Nanobody variants against a LytTR-type domain

A tyrosine, the second of an adjacent pair in a helix near the C-terminus, is the landmark of this site, which also takes in neighboring loops and a short stretch of strand. The target is an HTH LytTR-type domain-containing protein from Bacillota, and the binder is a nanobody. All structures and binding outcomes here are computed, not measured.

Target sequence: MKYYKEVFKKRIAVKVKRQHRYLEINDIMYVESDKHVLNIHLKDSRVIQTTEKLSELEKTINSKRFIRCYQSYLVNMDYIKDAKTDFILSNDIRIPIRVRGRKEIIERYHKYYSAERMNDHL

Starting nanobody: QVQLVESGGGLVRPGGSLRLSCAASGSLSSMVVVGWYRQAPGKQRELVARIINNWIPGYADSVKGRFTISRDNAKNAVYLQMNSLKPEDTAVYYCNAGYNRRGDDDYWGQGTQVTVSS

The two are predicted to dock like this:
């Protein structure tokens, strides 16, 4: 798979209060679910709140670059700089990786980052 | 905001060596990707070397075995050791860094000239 060819833009609509707001999925760093509110954390540190369910937002995003590493977290793997028992994002936020299935989650992250370097011609 | 400043370029004879340095004004530890690109006159800019997540450096075929990229987060710097230089390595070399894998919001230095000539 050629990861660099997946940089094209994709926008999704999310309900913010009584209006729809369009978000570019490339700008989403991670999404946190907190008691019926989703906090969509953007790369520029803005946070967009919506009342949608995390499972429904995940389906709307519909991107293999996003990983549900914990029940309340959906993480864009483009921004993960390290993985231990948690993911460490480029802004140093730590996102837990669930214990059950952790090996598979970490393997998916490693495969995403190691498999295709075709834009590097290496 | 991150600013990248390259240094270490210059004129060198074929077979010589140069070490390029890239100093960052912000923390490199937040960067997912760091790398070096080069652009020769009349040619498109090309990737020379890249480190993703401090894991496995990647190199262009034309420099493999001769160039080594390294990253020092404590010194906030990226390096390119260039050995066995050839005239075809003549180019402006650019430091590149980004906090995502895609590369669409990367930071670029102003470049440093490397000239390999007799």
């Amino acid at each position: 798979m050629k990861y660099y060819k997946e940089v094209f833009k994709k926008r999704i609509a999310v309900k913010v209060k009584r209006q729809h707001r369009y978000l570019e999925i490339n700008d989403i760093m991670y999404v946190e679910s907190d008691k019926h509110v989703l906090n969509i954390h953007l790369k520029d540190s803005r946070v967009i709140q919506t009342t949608e369910k995390l499972s429904e937002l995940e389906k709307t995003i519909n991107s293999k670059r996003f990983i549900r590493c914990y029940q309340s977290y959906l993480v864009n793997m483009d921004y993960i700089k390290d993985a231990k028992t948690d993911f460490i994002l480029s802004n140093d936020i730590r996102i837990p990786i669930r214990v059950r299935g952790r090996k598979e989650i970490i393997e998916r992250y490693h495969k995403y980052y190691s498999a295709e370097r075709m834009n590097d011609h290496l | 905001q991150v600013q990248l400043v390259e240094s270490g370029g210059g004129l060198v004879r074929p077979g010589g060596s140069l070490r390029l340095s890239c100093a960052a004004s912000g923390s490199l530890s937040s960067m997912v990707v760091v790398g070096w690109y080069r652009q020769a006159p009349g040619k498109q800019r090309e990737l020379v070397a890249r480190i993703i997540n401090n894991w496995i450096p990647g190199y262009a075929d034309s420099v493999k075995g001769r160039f080594t990229i390294s990253r020092d987060n404590a010194k906030n710097a990226v390096y390119l050791q260039m050995n066995s230089l050839k005239p075809e390595d003549t180019a402006v070399y650019y430091c590149n860094a980004g906090y995502n894998r895609r590369g669409d919001d990367d930071y670029w230095g102003q470049g440093t000239q490397v000239t390999v000539s007799s």

Residues are numbered sequentially along each chain, not by an antibody scheme. Every swap is in the nanobody, and each variant is built on and compared with the reference, the best design so far. The first reference is the starting nanobody, which has no reliable modelled pose.

1. S30L replaces a small polar CDR1 residue with a larger hydrophobic one; the serine has no assignable contacts. Engineered into the reference, the swap is predicted to loosen binding. The variant also lacks a reliable pose, so there are no contacts to explain the loss.

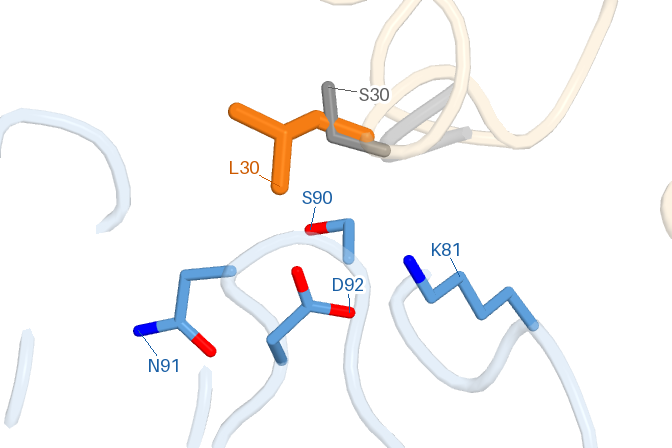
S30L near target K81, S90, N91 and D92, with the old side chain gray, the new one orange and target residues blue, as in all close-ups. Only one of the repeated predictions is pictured each time, with dashes for its possible hydrogen bonds; only those that persist from model to model count as bonds in the text.

2. I52A trims a branched CDR2 side chain, whose contacts are likewise unknown, to a methyl group. The variant is predicted to bind more strongly than the reference. A credible pose appears, with A52 against target Y113, perhaps because the smaller residue lets the loop approach that ring. I52A is carried forward.

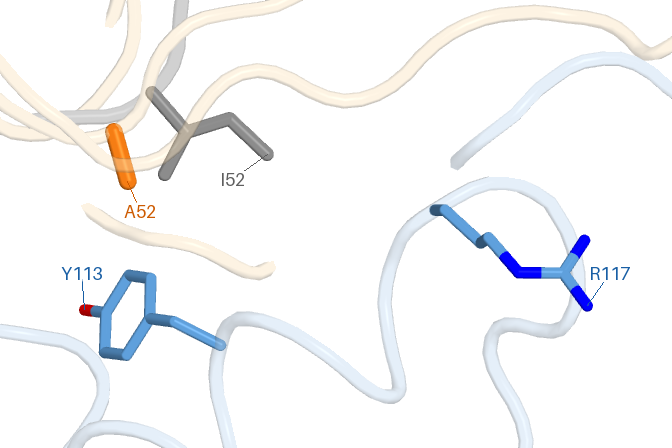
I52A with target Y113 and R117.

3. N53L exchanges a CDR2 amide that rests against target K81 for a hydrophobic group of similar size. In this variant, the modelled bond with the target is weaker than in the reference. Leucine still meets K81, but the pose shifts, suggesting that its branched side chain fits the space less easily.

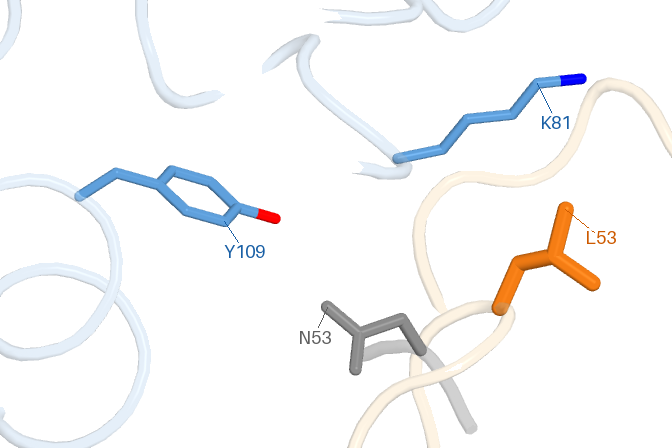
N53L with target K81 and Y109.

4. R50D reverses the charge of a CDR2 arginine that lies against target E116 and forms a salt bridge with it. The predicted verdict on binding is strongly unfavorable. No dependable pose remains. A short acidic side chain probably loses the arginine's reach while also repelling the glutamate.

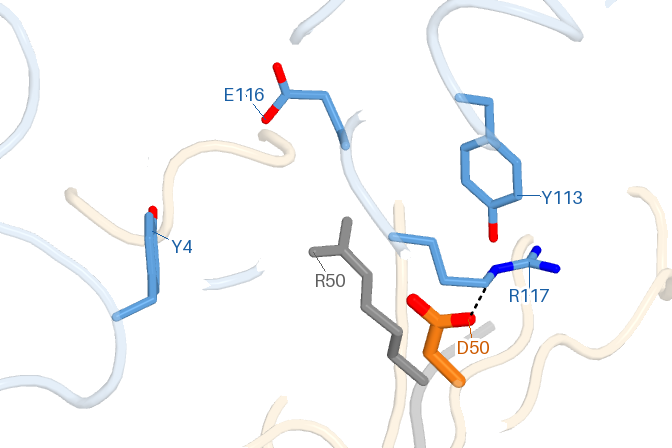
R50D with target Y113, E116 and R117.

5. N100T alters a CDR3 asparagine that sits against target D78 and Y79. The swap is predicted to loosen binding greatly. The nanobody can no longer be placed with confidence. Threonine is also polar, but it branches next to the backbone, which may spoil the close fit or the shape of the loop.

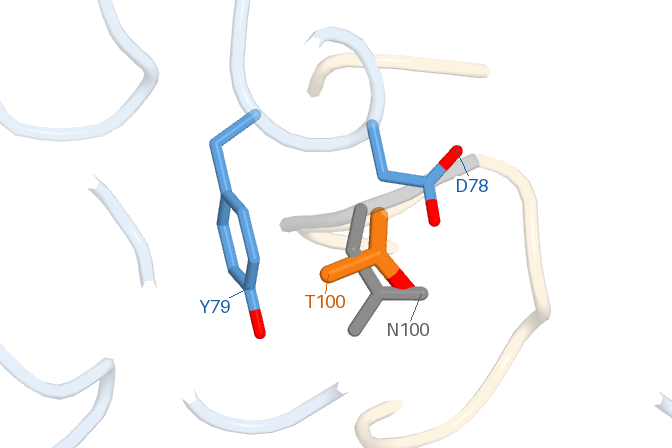
N100T with target D78 and Y79.

6. R101S shortens a CDR3 arginine that lies along target D78, Y112 and Y113, hydrogen-bonds to the Y112 backbone and pairs its own backbone with that of D78. The variant is expected to bind less strongly than the reference. Serine keeps the backbone pairing and adds a hydrogen bond to D78, but the tyrosine contacts vanish, probably because it cannot reach the helix.

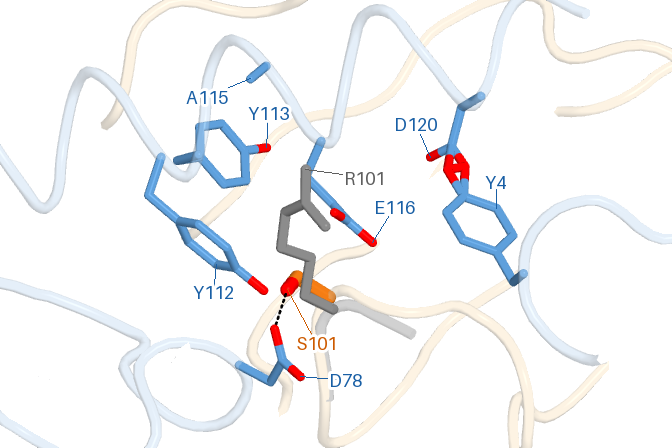
R101S with target D78, Y112 and Y113.

7. N53W puts a large aromatic ring in place of the CDR2 asparagine that touches target K81. The computed bond with the target is far weaker than in the reference. The model finds no convincing pose. Together with the leucine result, this suggests that position 53 has little room for hydrophobic bulk.

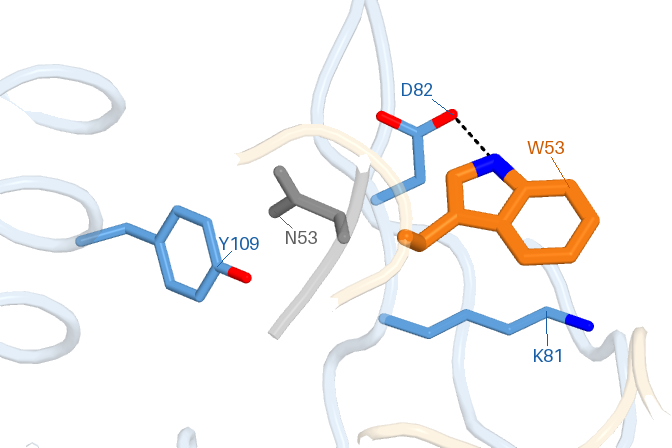
N53W with target K81, D82 and Y109.

8. W55K replaces a CDR2 tryptophan that leans on target D82 with a flexible, positive side chain. The predicted verdict on binding is neutral. The pose shifts, and the lysine only grazes target Y109 and H110, forming no salt bridge with D82. The ring seems dispensable, but lysine offers no advantage, so the reference keeps W55.

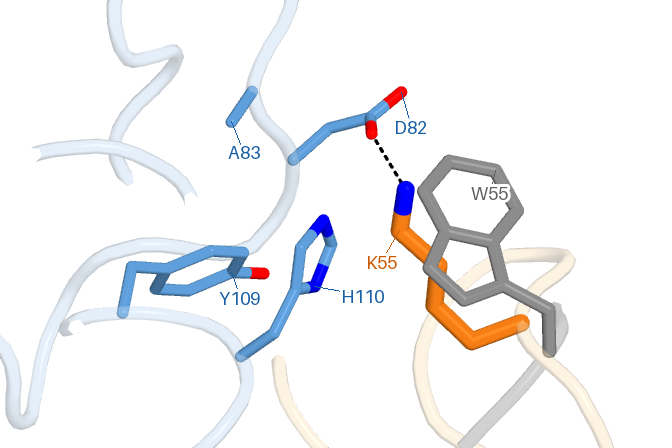
W55K with target D82, Y109 and H110.

9. V33G removes the side chain of a CDR1 valine that only brushes target Y113. Built into the reference, the swap is predicted to loosen binding sharply. The pose becomes unreliable. So light a contact hardly explains the loss; valine may instead brace the nanobody's binding surface, which glycine would leave more flexible.

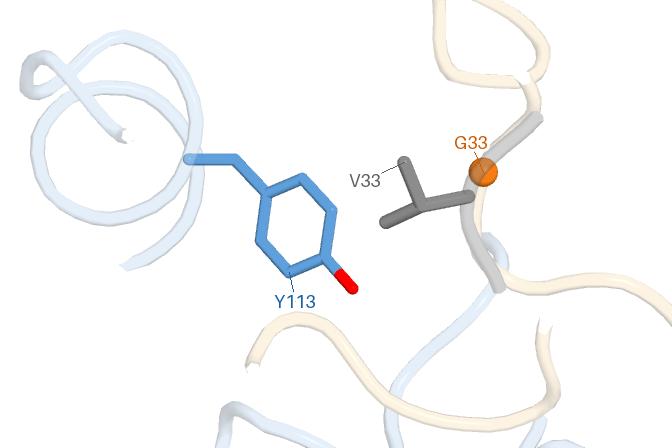
V33G with target Y113.

10. N53G strips the side chain from the CDR2 asparagine beside target K81. The variant is predicted to bind more strongly than the reference. The pose shifts, G53 lightly touches target I80, K81, Y109 and Y113, and nanobody N54 gains hydrogen bonds to target Y109 and H110. Glycine probably lets the loop settle where asparagine, leucine and tryptophan get in the way. N53G is carried forward.

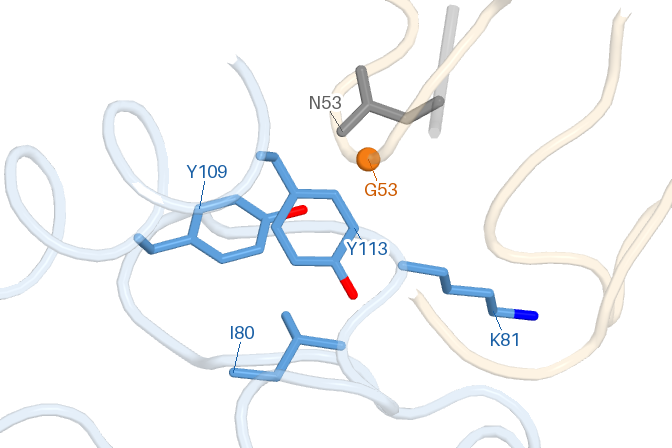
N53G with target I80, K81, Y109 and Y113.

11. R101D reverses the charge of the CDR3 arginine, which now lies against target D78, Y112, Y113 and R117 and hydrogen-bonds to the backbones of D78, Y112 and A115. The modelled bond with the target is much weaker than in the reference. No trustworthy pose is left. Aspartate is short like serine and would also bring a negative charge close to D78, which may explain the heavier loss.

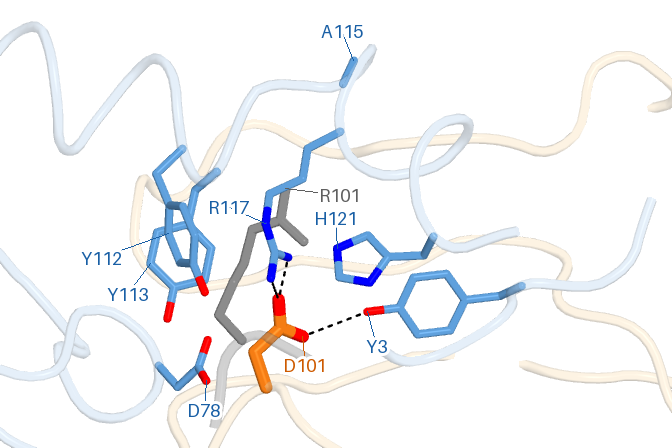
R101D with target D78, Y112, Y113, A115 and R117.

12. R50F puts an aromatic ring in place of the CDR2 arginine, which in this reference hydrogen-bonds to the target A115 backbone and forms a salt bridge with target D120. The predicted verdict on binding is neutral, and the swap is not kept. In a shifted pose, F50 rests on target A115 and M118, nanobody V33 reaches M118, and framework Y37 meets target Y3. Nanobody N54 loses its hydrogen bonds, and R101 trades the target A115 backbone for that of R117. Hydrophobic contact apparently offsets the lost polar bonds, so position 50 need not be positive.

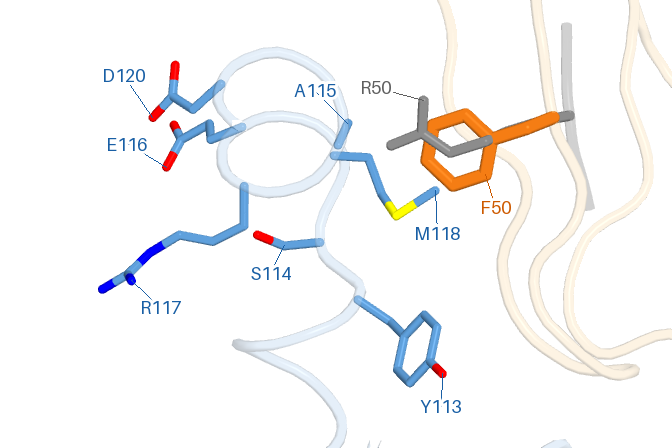
R50F with target A115, M118 and D120.

13. D106S removes a CDR3 charge that forms a salt bridge with target R117. The swap is predicted to tighten binding. Serine makes no lasting contact, but nanobody A52 and R101 now lie against target M118. Meanwhile N54 loses its hydrogen bonds, and D105 its salt bridge with target K43. Better burial of the methionine may help, though the contacts do not clearly explain the gain. D106S is carried forward.

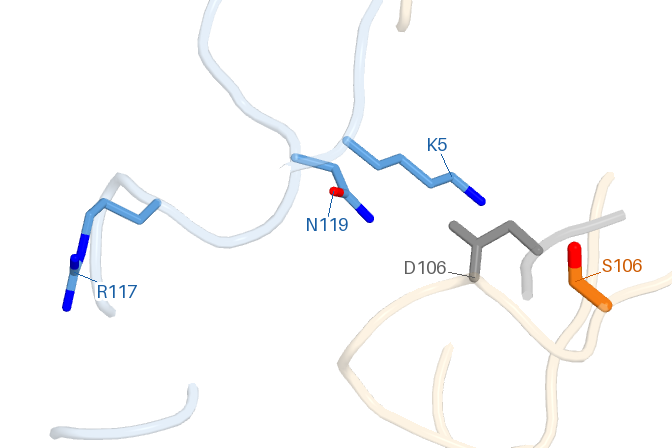
D106S with target K5, R117 and N119.

14. S30A, R50Y, Y99R and G103T are made together. In the reference, S30 in CDR1 skims target K81 and S90, and R50 in CDR2 rests on target M118. In CDR3, Y99 lightly touches target D78, Y79 and S90, and G103 brushes target N119. The variant is expected to bind more strongly than the reference, and all four swaps are carried forward. Y50 lies against target A115 and M118 and hydrogen-bonds to the backbone of Y113, S114 and A115, as suits a ring with a polar tip. R99 forms a backbone hydrogen bond with target S90, A30 keeps the same light contacts, and T103 has no steady partner. Elsewhere, nanobody D105 regains target K43 and V33 settles on target Y113, while R102 leaves target D78 and Y79. No swap can be credited alone.

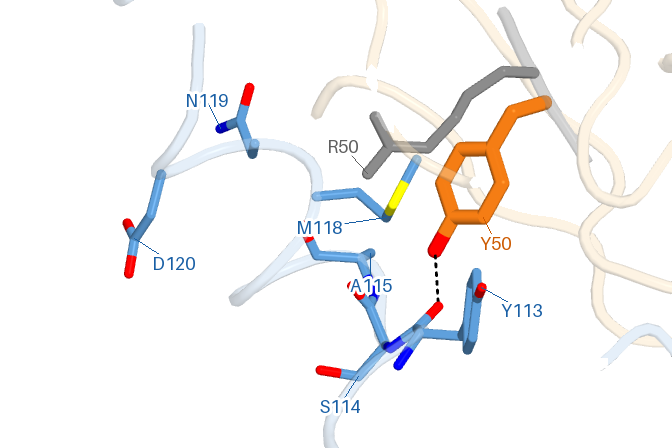
R50Y with target Y113, S114, A115 and M118.

15. R101K keeps the positive charge but changes the tip of the CDR3 arginine. That residue now lies against target D78, Y112, Y113 and M118, and hydrogen-bonds to H121 and the backbones of D78, Y112 and R117. The computed bond with the target is far weaker than in the reference. The pose is no longer reliable. Since serine, aspartate and lysine all fall short, the site probably needs arginine's flat, hydrogen-bonding guanidinium group, and charge alone is not enough.

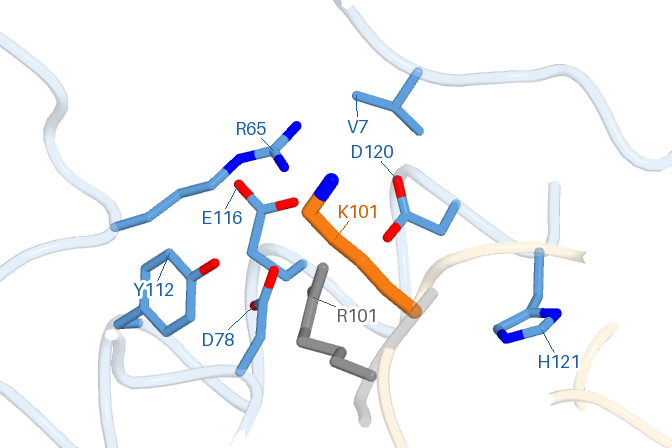
R101K with target D78, Y112 and H121.

16. A52E puts a longer, acidic side chain at the CDR2 position that touches target Y113. The predicted verdict on binding is strongly unfavorable. Glutamate meets Y113 and target R117, but the pose shifts: nanobody V33 leaves Y113, and framework Y37 and L47 leave target L122. As with the original isoleucine, a side chain larger than alanine seems to hold the surfaces apart.

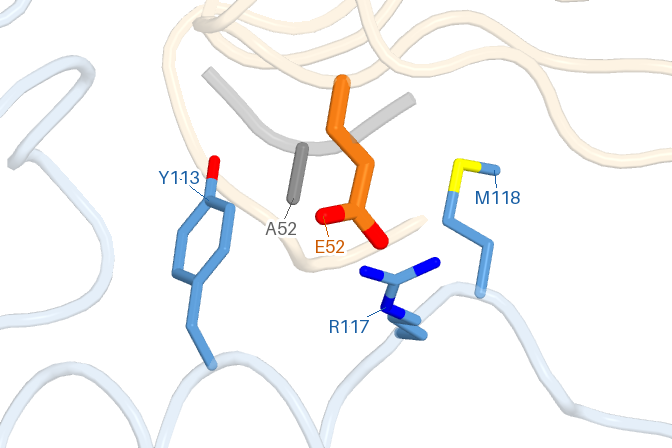
A52E with target Y113, R117 and M118.

17. D105A removes the CDR3 carboxylate that forms a salt bridge with target K43. The swap is predicted to loosen binding considerably. Alanine finds no steady partner, the pose moves, and nanobody D104 loses touch with target V7. The charge pair probably holds this end of the loop in the current design, although variant 13 improves while losing it.

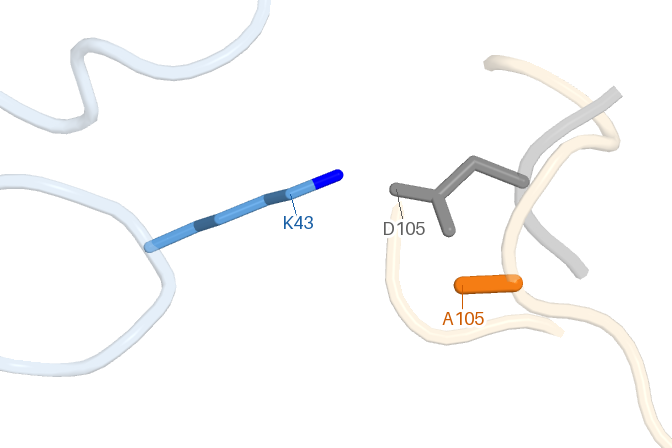
D105A with target K43.

18. V32E introduces a charge at a CDR1 valine nestled among target Y79, I80, K81, S90 and Y113. The variant is predicted to bind much less strongly than the reference. It has no credible pose. Despite the nearby lysine, this pocket probably favors a compact nonpolar group, and burying a carboxylate in it would be costly.

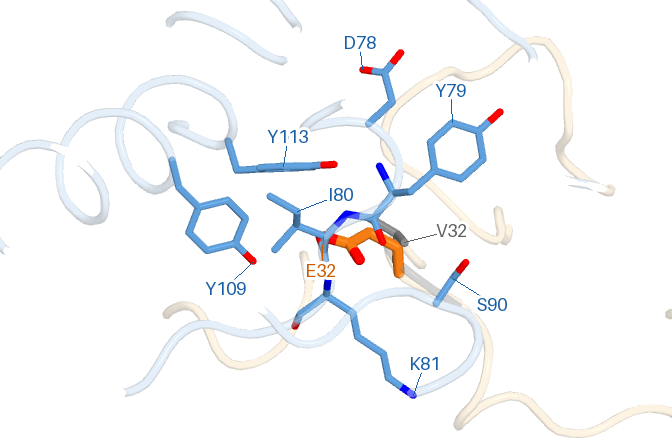
V32E, laid onto the reference pose, with target Y79, I80, K81, S90 and Y113.

19. Y50R, R99Y, R102Y and T103A are made together. In the reference, Y50 in CDR2 bonds to the backbone of target Y113, S114 and A115 and rests on A115 and M118. In CDR3, R99 has a backbone hydrogen bond with target S90, R102 touches target V7 and N26 near the like charge of K43, and T103 has no regular contact. The modelled bond with the target is far weaker than in the reference. The pose shifts, and R50 only grazes target E116. Y99 keeps the S90 bond, A103 stays unengaged, and Y102 hydrogen-bonds to target N26, R65, N76 and D78. However, nanobody V33 loses target Y113 and M118, and Y37 loses target L122. These losses and those at position 50 may outweigh the new bonds, but no single swap can be blamed.

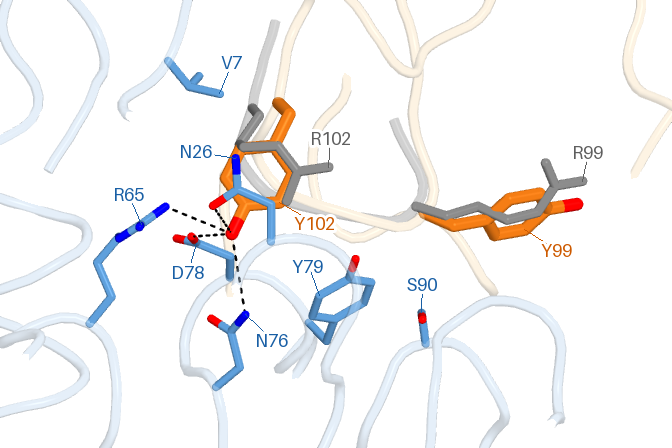
R102Y and R99Y with target N26, R65, N76, D78 and S90.

The best design overall is variant 14, which carries S30A, R50Y, I52A, N53G, Y99R, G103T and D106S. It is predicted to bind far better than the starting nanobody, and its interface is modelled with confidence.

Final nanobody: QVQLVESGGGLVRPGGSLRLSCAASGSLSAMVVVGWYRQAPGKQRELVAYIAGNWIPGYADSVKGRFTISRDNAKNAVYLQMNSLKPEDTAVYYCNAGRNRRTDDSYWGQGTQVTVSS

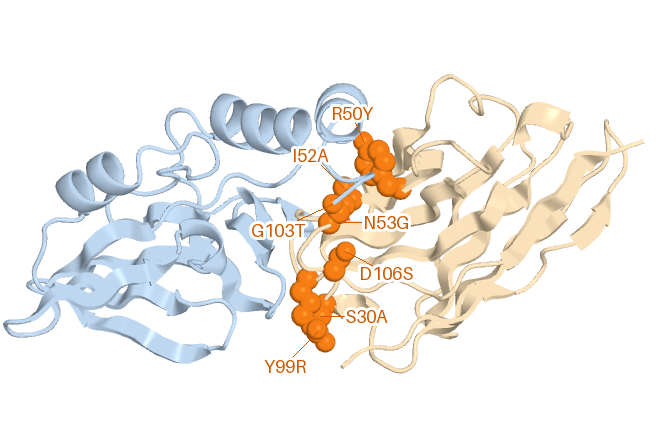
The final complex, with the target pale blue, the nanobody pale orange and side chains that differ from the start shown as orange spheres.

The predictions favor a binder that closes around target Y113 and the neighboring D78 to K81 stretch. In CDR1, that means compact hydrophobic side chains, with V32 in the pocket beside target Y79 and I80, and V33 against target Y113 and M118. In CDR3, they favor N100 against target D78 and Y79, arginine specifically at 101 to reach from D78 to the helix, and an acidic residue at 105 facing target K43.

In CDR2, they favor very small residues, alanine at 52 and glycine at 53. Tyrosine at 50 suits the exposed backbone and hydrophobic surface around target A115 and M118, though its benefit is seen only alongside other swaps. Framework Y37 and L47 cover target L122, position 55 tolerates lysine, and position 106 does better with serine than with aspartate.

The predictions argue against bulk at 52 or 53, acidic side chains at 32, 50, 52 or 101, glycine at 33, alanine at 105, and even the mild-looking swaps N100T and R101K.